The target is a Wzt C-terminal domain-containing protein from Actinomycetota: MDGGRRYMAGDIVRAELVLEHAANLSRIFVAFSHERDPLTELYFEATHFPAEGNERTADGTRRSRVLLEAPVPPETVPGVYALDRVNVFSVGGKLSRLREGGLAGVSGASFEVVEEPAEPPTVAGLEFLA

The starting binder is a nanobody, numbered sequentially along its chain: EVQLVESGGGLVQAGDSLRLSCTASGRTDEIVAMAWFRQAPGKEREFVSVILLESGKTDYADSVRGRFSISADSAKNTVYLQMNSLKPEDTAVYYCAVRMKQVGRSVRKPSYYDHWGQGTQVTVSS

Structure prediction before any mutation:
């Protein structure tokens, strides 16, 4: 259901993930691949919001919200872009590449990029301002 | 603000191997793809191979698949093209190209790439 969104160039892709992690996180990237041409990719840096209070669970883990909010670039090839991987960097510099089975909880996440409509704009009104 | 320098071209005989290098300098931290194109006299520039640096995904033109291999050394900001079993048809100027930011465009098209090298000549005699 959530993978049914459609965008054109300039629309904002918005998505939220929850990561469970032991190490503190630094940078997070989300990659989507065009289903018919996998080397055609959209690769976004996401914003993470660390768990409040700096408290850890008894087993040393935390939950962090990760917000993807980025425009579809101009001239993006139309088609379905499926979640391919989430790359998570720790503060210590370790990279975790979450893909395939590591993404099972969000499998099927995708969106469609559509071609820009050809219809020209029109002027609906004009108002001078003070 | 990115410069590309190709090297490794030359004159070789059919069946020989040759290794091209391309080193990027300047603001290289945003490079997401590096590719090789080639242009023979009187022909249009054609795609040869690409590597996506983060994922390691590669692709090749059908005419070179199985004979050419692309690789990268990110510590040196360098991409290599290993060309084996060279044919006279491979004679061309080979160009290195880079893409600075991820976009959802086809990696096989020259318009995908932001910066180009000056080219290195490869000549394969029969």
């Amino acid at each position: 259901m959530d993978g049914g969104r459609r965008y054109m160039a300039g629309d904002i892709v918005r998505a939220e993930l929850v990561l469970e992690h032991a190490a503190n996180l630094s940078r997070i990237f989300v990659a989507f691949s065009h289903e018919r041409d996998p080397l055609t990719e959209l690769y976004f840096e996401a914003t993470h919001f660390p768990a409040e209070g700096n408290e850890r669970t008894a087993d040393g883990t935390r939950r962090s919200r990760v917000l993807l909010e980025a425009p579809v670039p101009p001239e993006t090839v139309p088609g379905v872009y499926a979640l391919d991987r989430v790359n998570v960097f720790s503060v210590g510099g370790k990279l975790s590449r979450l893909r395939e089975g590591g993404l099972a909880g969000v499998s099927g996440a995708s969106f469609e990029v559509v071609e820009e409509p050809a219809e020209p704009p029109t002027v609906a009104g004009l108002e001078f301002l003070a | 603000e990115v410069q590309l320098v190709e090297s490794g071209g030359g004159l070789v005989q059919a069946g020989d191997s040759l290794r091209l290098s391309c080193t990027a300098s300047g603001r290289t931290d945003e490079i997401v793809a590096m590719a090789w194109f080639r242009q023979a006299p009187g022909k249009e520039r054609e795609f040869v191979s690409v590597i996506l640096l983060e994922s390691g995904k590669t692709d090749y033109a059908d005419s070179v698949r199985g004979r050419f291999s692309i690789s990268a050394d990110s510590a040196k900001n360098t991409v290599y093209l290993q060309m084996n079993s060279l044919k006279p048809e491979d004679t061309a100027v080979y160009y290195c190209a880079v893409r600075m930011k991820q976009v959802g465009r086809s990696v096989r098209k020259p318009s995908y790439y932001d910066h180009w090298g000056q080219g290195t000549q490869v000549t394969v005699s029969s």

The site spans strands and loops of the target. From the binder's CDR2, Glu54 pairs with target Arg85 and Arg97, and Lys57 with target Glu41 and Asp84. From CDR3, Gln102 hydrogen-bonds to target Glu41, Gly104 meets the backbone of target Val77, and Arg105 pairs with target Glu75. Binder Leu52, Lys57, Asp59 and Val107 gather around target Leu39. Every structure and outcome here is computed, and none is measured.

## Design 1: positions 55 and 57

True or false: p.Ser55Gln/p.Lys57Tyr would boost the binder's predicted affinity.

Prediction: False; computed affinity falls sharply, and the starting binder remains the parent.

Binder Ser55 only grazes the target, but Lys57 forms salt bridges with target Glu41 and Asp84. Neutral tyrosine cannot replace them. That may explain the loss, though the swaps come together and the variant has no reliable pose.

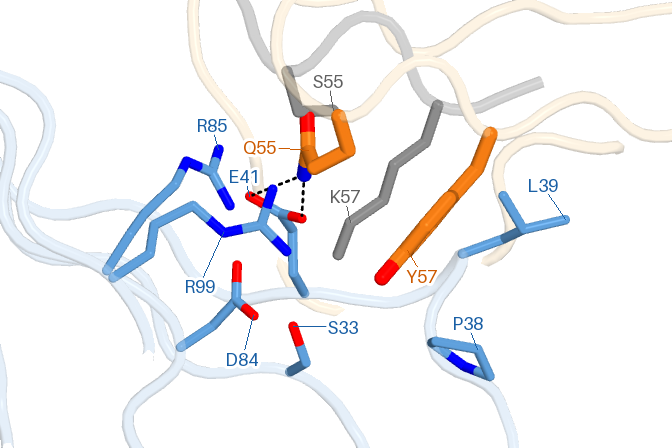
The p.Ser55Gln/p.Lys57Tyr swaps, old side chains gray and new orange, with target residues including Glu41, Asp84 and Arg85 in blue. Only one of the repeated predictions is pictured each time, with dashes for its possible hydrogen bonds; the discussion ignores those that don't recur across predictions.

## Design 2: across CDR2 and CDR3

True or false: p.Leu52Tyr/p.Ser55Gly/p.Thr58Lys/p.Arg105Tyr weakens modelled binding.

Prediction: True, it is expected to be much weaker.

In the parent, Leu52 rests against target Leu39 and Glu41, while binder Ser55 and Thr58 make only glancing contact. Tyrosine might crowd position 52, and at 105 it removes the charge facing target Glu75. The variant cannot be placed with confidence, so neither explanation is certain.

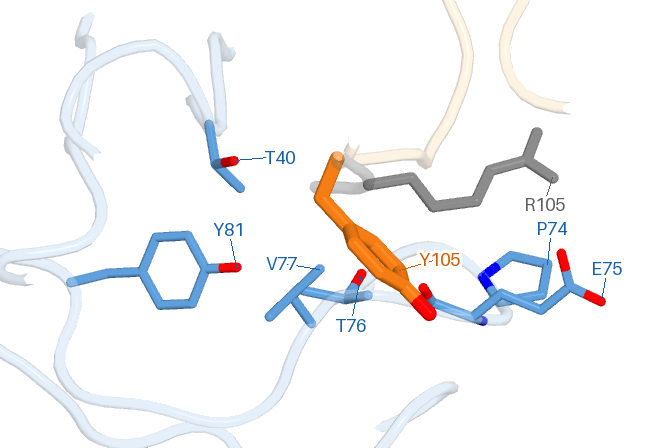
The p.Arg105Tyr swap, overlaid on the parent's pose, near target Glu75, Thr76 and Val77.

## Design 3: position 31

Is complex formation favoured or disfavoured by p.Ile31Asn?

Prediction: Neither; it is about the same, and the parent stays.

Neither isoleucine nor asparagine at this CDR1 position keeps a steady hold on the target. Elsewhere, binder Glu54 loses its packing against target Tyr43 at no evident cost.

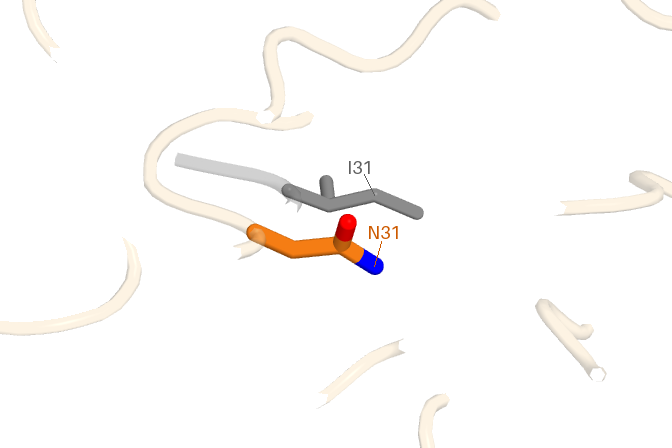
The p.Ile31Asn swap, with no target residue near enough to draw.

## Design 4: two valines

Claim: the p.Val50Leu/p.Val103Arg variant and the parent are predicted to bind about equally. True or false?

Prediction: False; the variant's computed binding is far worse.

Binder Val50 brushes target Leu39, and binder Val103 brushes target Glu41, Leu42 and Pro73. Larger side chains may not fit here, but such light contacts, with no dependable pose for the variant, leave the cause open.

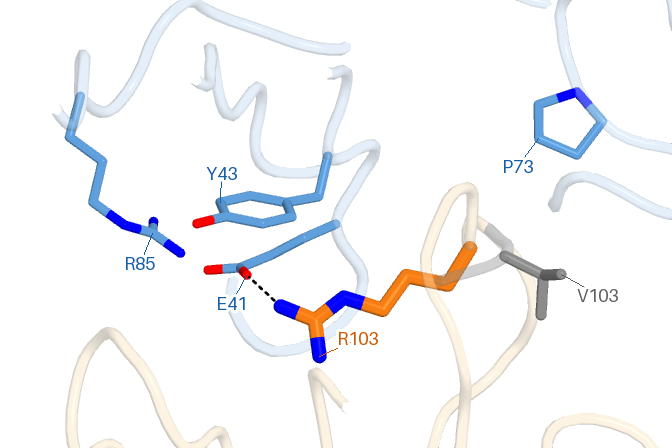
The p.Val103Arg swap with target Glu41, Tyr43, Pro73 and Arg85.

## Design 5: proline and glycine

True or false: p.Thr58Pro/p.Arg105Gly would raise predicted affinity.

Prediction: False; modelled affinity drops steeply.

Glycine cannot keep binder Arg105's salt bridge to target Glu75. Binder Thr58 hardly reaches target Leu39, but proline there could distort the backbone beside binder Lys57. No convincing pose emerges, and either swap could be responsible.

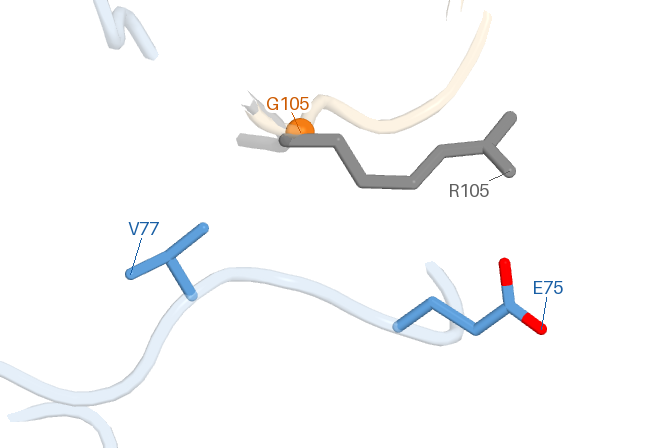
The p.Arg105Gly swap, laid onto the parent's pose, with target Glu75 and Val77.

## Design 6: two leucines

True or false: p.Met100Leu/p.Arg105Leu makes the nanobody a weaker predicted binder.

Prediction: True, its computed binding weakens.

Binder Met100 has no lasting target contact, though it could help shape CDR3. Leucine at 105 offers a hydrocarbon surface but no charge for target Glu75. The missing salt bridge is a plausible cause, although the variant's placement is uncertain.

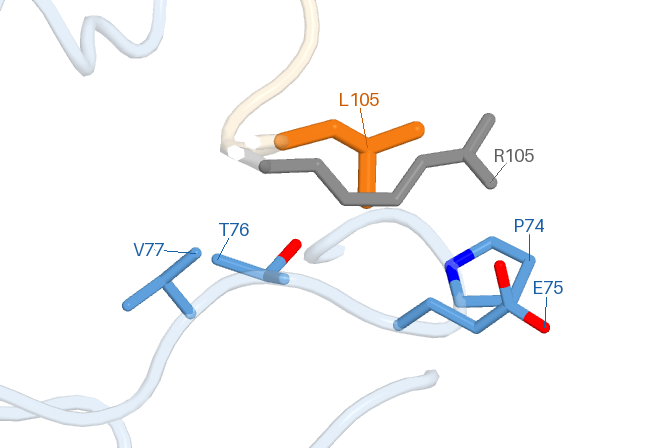
The p.Arg105Leu swap beside target Pro74, Glu75, Thr76 and Val77.

## Design 7: along CDR3

Does p.Gln102Lys/p.Arg105Glu/p.Ser106Leu/p.Val107Tyr favour or disfavour the complex?

Prediction: It strongly disfavours it.

The parent's Gln102 lies against target Glu41 and Tyr43, its Val107 against target Leu39, and its Ser106 just within reach of the surface. All are replaced, while glutamate at 105 would face the like charge of target Glu75. Repulsion is plausible, but there is no trustworthy pose to confirm it.

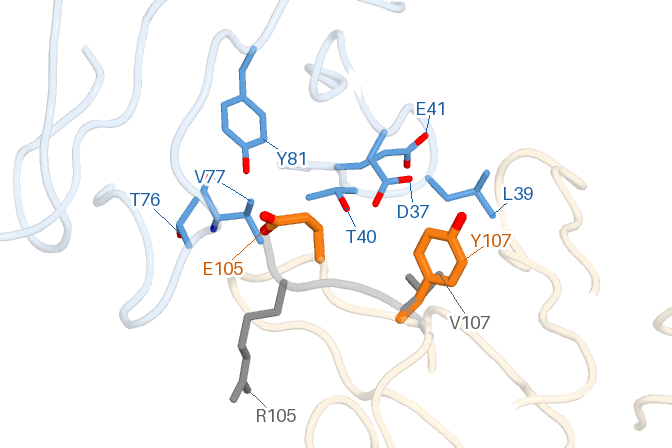
The p.Arg105Glu/p.Val107Tyr swaps, overlaid on the parent's pose, near target Asp37, Leu39, Glu41 and Val77.

## Design 8: positions 28 and 54

Claim: p.Thr28Ile/p.Glu54Asp leaves predicted binding about equal to the parent's. True or false?

Prediction: False; the variant is expected to bind better and becomes the parent.

Binder Asp54 keeps the salt bridges to target Arg85 and Arg97 and the hydrogen bond to target Asn87, but gives up contact with target Tyr43 and a backbone hydrogen bond to Arg97. The shorter acid may hold this basic patch with less flexibility to lose. Position 28 in CDR1 has no steady contact either way, so Asp54 is the likelier contributor, though it is not tested alone.

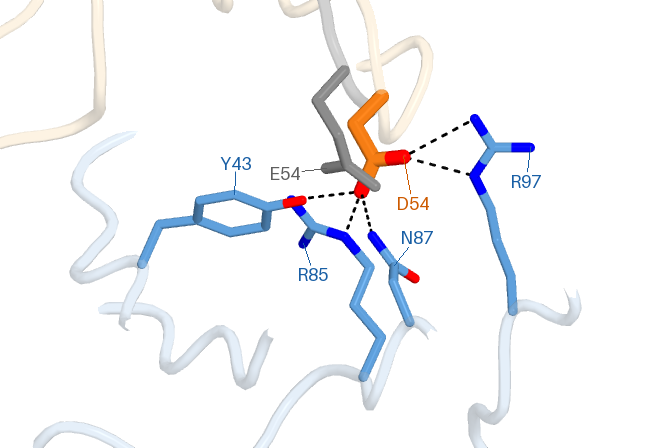
The p.Glu54Asp swap among target Tyr43, Arg85, Asn87 and Arg97.

## Design 9: position 106

True or false: p.Ser106Arg would boost computed affinity.

Prediction: False; it stays about level, and the swap is not kept.

Where serine skims target Thr40 and Val77, arginine leans on Val77 and forms a salt bridge with target Asp37. Meanwhile, binder Lys57 loses its bridge to target Asp84. Gain and loss may cancel.

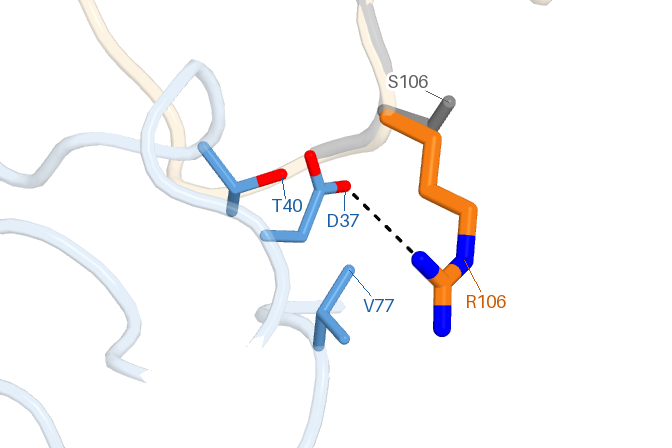
The p.Ser106Arg swap with target Asp37, Thr40 and Val77.

## Design 10: position 104

True or false: p.Gly104Asn weakens modelled binding.

Prediction: False, it is expected to be far stronger, and this becomes the parent.

Asparagine retains glycine's backbone hydrogen bond to target Val77 and adds one to target Glu41. It also nestles against target Pro73 and Thr76, hydrogen-bonding to Thr76 and the Pro74 backbone. Nearby, binder Gln102 and Val103 gain bonds to the backbones of target Tyr43 and Glu41, respectively. The small polar side chain appears to seat this whole stretch of CDR3.

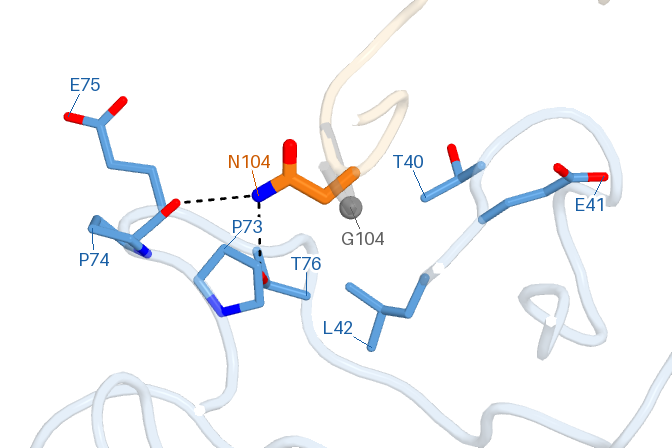
The p.Gly104Asn swap near target Glu41, Pro73, Pro74 and Thr76.

## Design 11: both contact loops

Is complex formation favoured or disfavoured by p.Leu52Lys/p.Thr58Val/p.Val103Met/p.Arg105Glu?

Prediction: Heavily disfavoured.

Lysine puts a charge where binder Leu52 covers target Leu39, and glutamate reverses the charge facing target Glu75. Methionine may also disturb binder Val103's fit against target Glu41, while binder Thr58 is peripheral. The pose is unresolved, and no swap can be singled out.

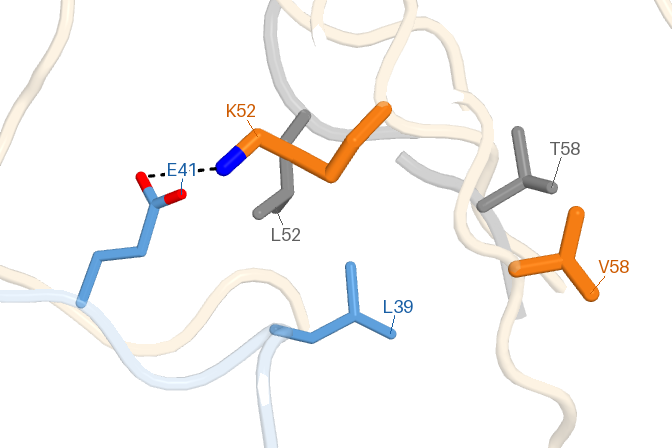
The p.Leu52Lys/p.Thr58Val swaps beside target Leu39 and Glu41.

## Design 12: position 106 with Asn104

Claim: the p.Ser106Arg variant and the current parent have about equal predicted affinity. True or false?

Prediction: False; the variant's modelled binding is much worse.

Binder Ser106 now has no steady contact, and arginine again pairs with target Asp37, so the contacts do not explain the drop. This parent differs from that of design 9 only at position 104, suggesting that Asn104 and Arg106 suit each other poorly.

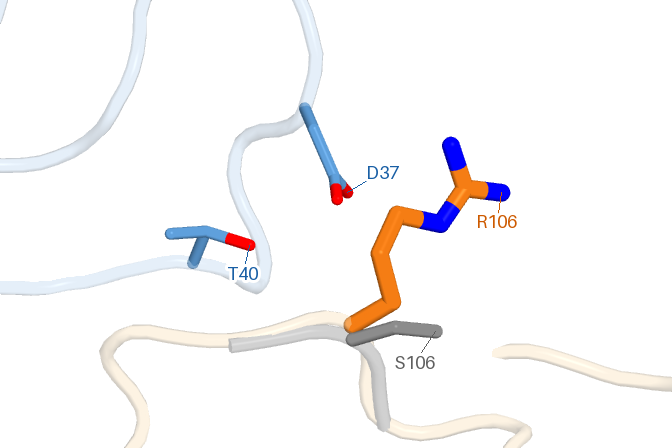
The p.Ser106Arg swap with target Asp37 and Thr40.

## Design 13: positions 31 and 106

True or false: p.Ile31Asn/p.Ser106Arg would lift predicted affinity.

Prediction: False; computed affinity falls a long way.

Both positions gain contacts: binder Asn31 with target Tyr43, and binder Arg106 through a salt bridge to target Glu75. The backbones of binder Asp54 and Ser55 also reach target Arg99. However, binder Asn104 loses its hydrogen bonds to target Pro74, Thr76 and Val77, which fits a conflict within CDR3.

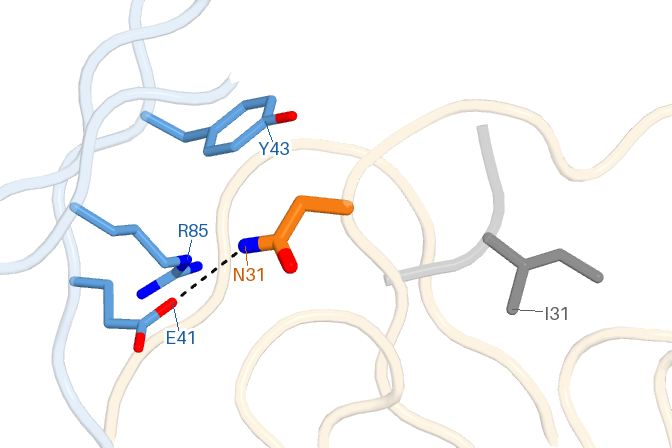
The p.Ile31Asn swap, with the parent laid onto the new pose, near target Glu41, Tyr43 and Arg85.

## Design 14: CDR2 and position 104

True or false: p.Leu52Val/p.Ser55Gln/p.Asp59Thr/p.Asn104Trp gives a weaker predicted binder.

Prediction: True, modelled binding is far weaker.

Tryptophan is probably too bulky for binder Asn104's niche by target Pro73 and Thr76. The swaps at 52 and 59 also alter residues resting on target Leu39, while binder Ser55 has little contact to lose. Without a credible pose, these remain inferences.

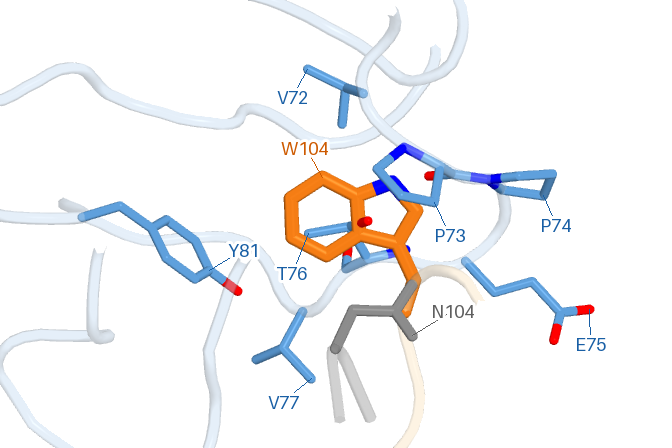
The p.Asn104Trp swap, overlaid on the parent's pose, near target Pro73, Thr76, Val77 and Tyr81.

## Design 15: CDR1 and CDR3

Is the complex favoured or disfavoured by p.Ile31Asn/p.Asn104Gly/p.Ser106Arg/p.Tyr112Asp?

Prediction: Favoured, and all these swaps are kept.

Binder Gly104 gives up asparagine's side-chain contacts but keeps the backbone bonds to target Glu41 and Val77. Binder Arg106 now pairs with target Asp37 and lies against Val77, while binder Asn31 gains packing against target Tyr43 and a hydrogen bond to target Arg85. Binder Gln102 bonds backbone to backbone with target Tyr43. Glycine may let the loop accommodate Arg106, but Asp112 could also matter, although neither it nor the old tyrosine steadily touches the target.

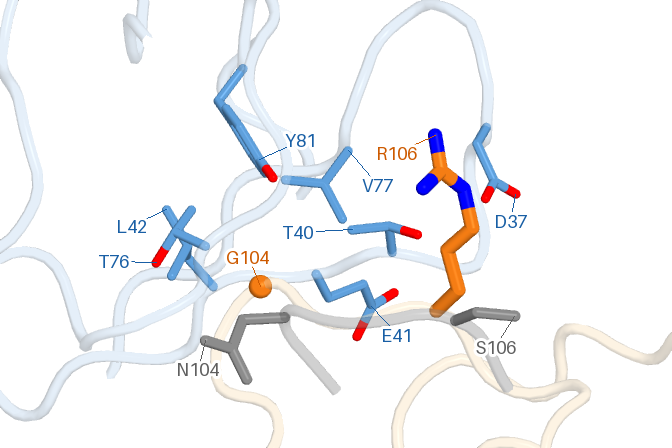
The p.Asn104Gly/p.Ser106Arg swaps near target Asp37, Glu41, Thr76 and Val77.

## What the target wants

Design 15 is the best overall and is predicted to bind far better than the start. Its net changes are p.Thr28Ile/p.Ile31Asn/p.Glu54Asp/p.Ser106Arg/p.Tyr112Asp.

Its sequence is: EVQLVESGGGLVQAGDSLRLSCTASGRIDENVAMAWFRQAPGKEREFVSVILLDSGKTDYADSVRGRFSISADSAKNTVYLQMNSLKPEDTAVYYCAVRMKQVGRRVRKPSDYDHWGQGTQVTVSS

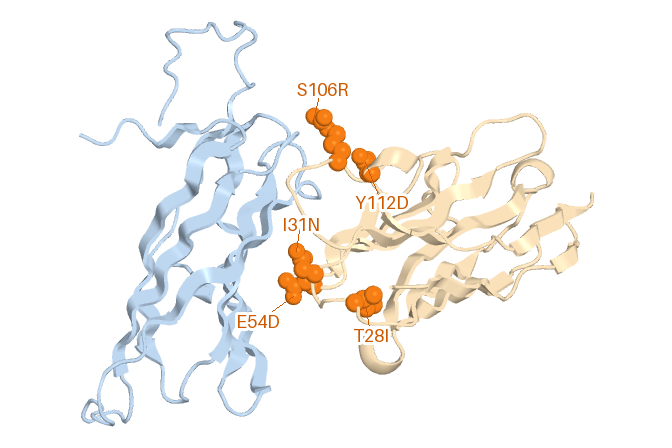
The whole final complex, target pale blue and binder pale orange, with side chains that differ from the start as orange spheres.

The predictions favour matched charges: a short acid at binder position 54 for target Arg85 and Arg97, lysine at 57 for target Glu41 and Asp84, and arginine at 105 for target Glu75. They also favour keeping the binder's aliphatic Leu52 and Val107 against target Leu39, and its residues 102 to 104 close enough to hydrogen-bond with the target's backbone.

Two arrangements fare well in the models: binder Asn104 with Ser106, or, better still, Gly104 with Arg106, accompanied by Asp112 and a polar Asn31 at target Tyr43 and Arg85. The predictions argue against combining Asn104 with Arg106. They also discourage replacing Leu52, Lys57 or Arg105, or placing bulky residues at 103 or 104, though those warnings rest on designs carrying several swaps at once.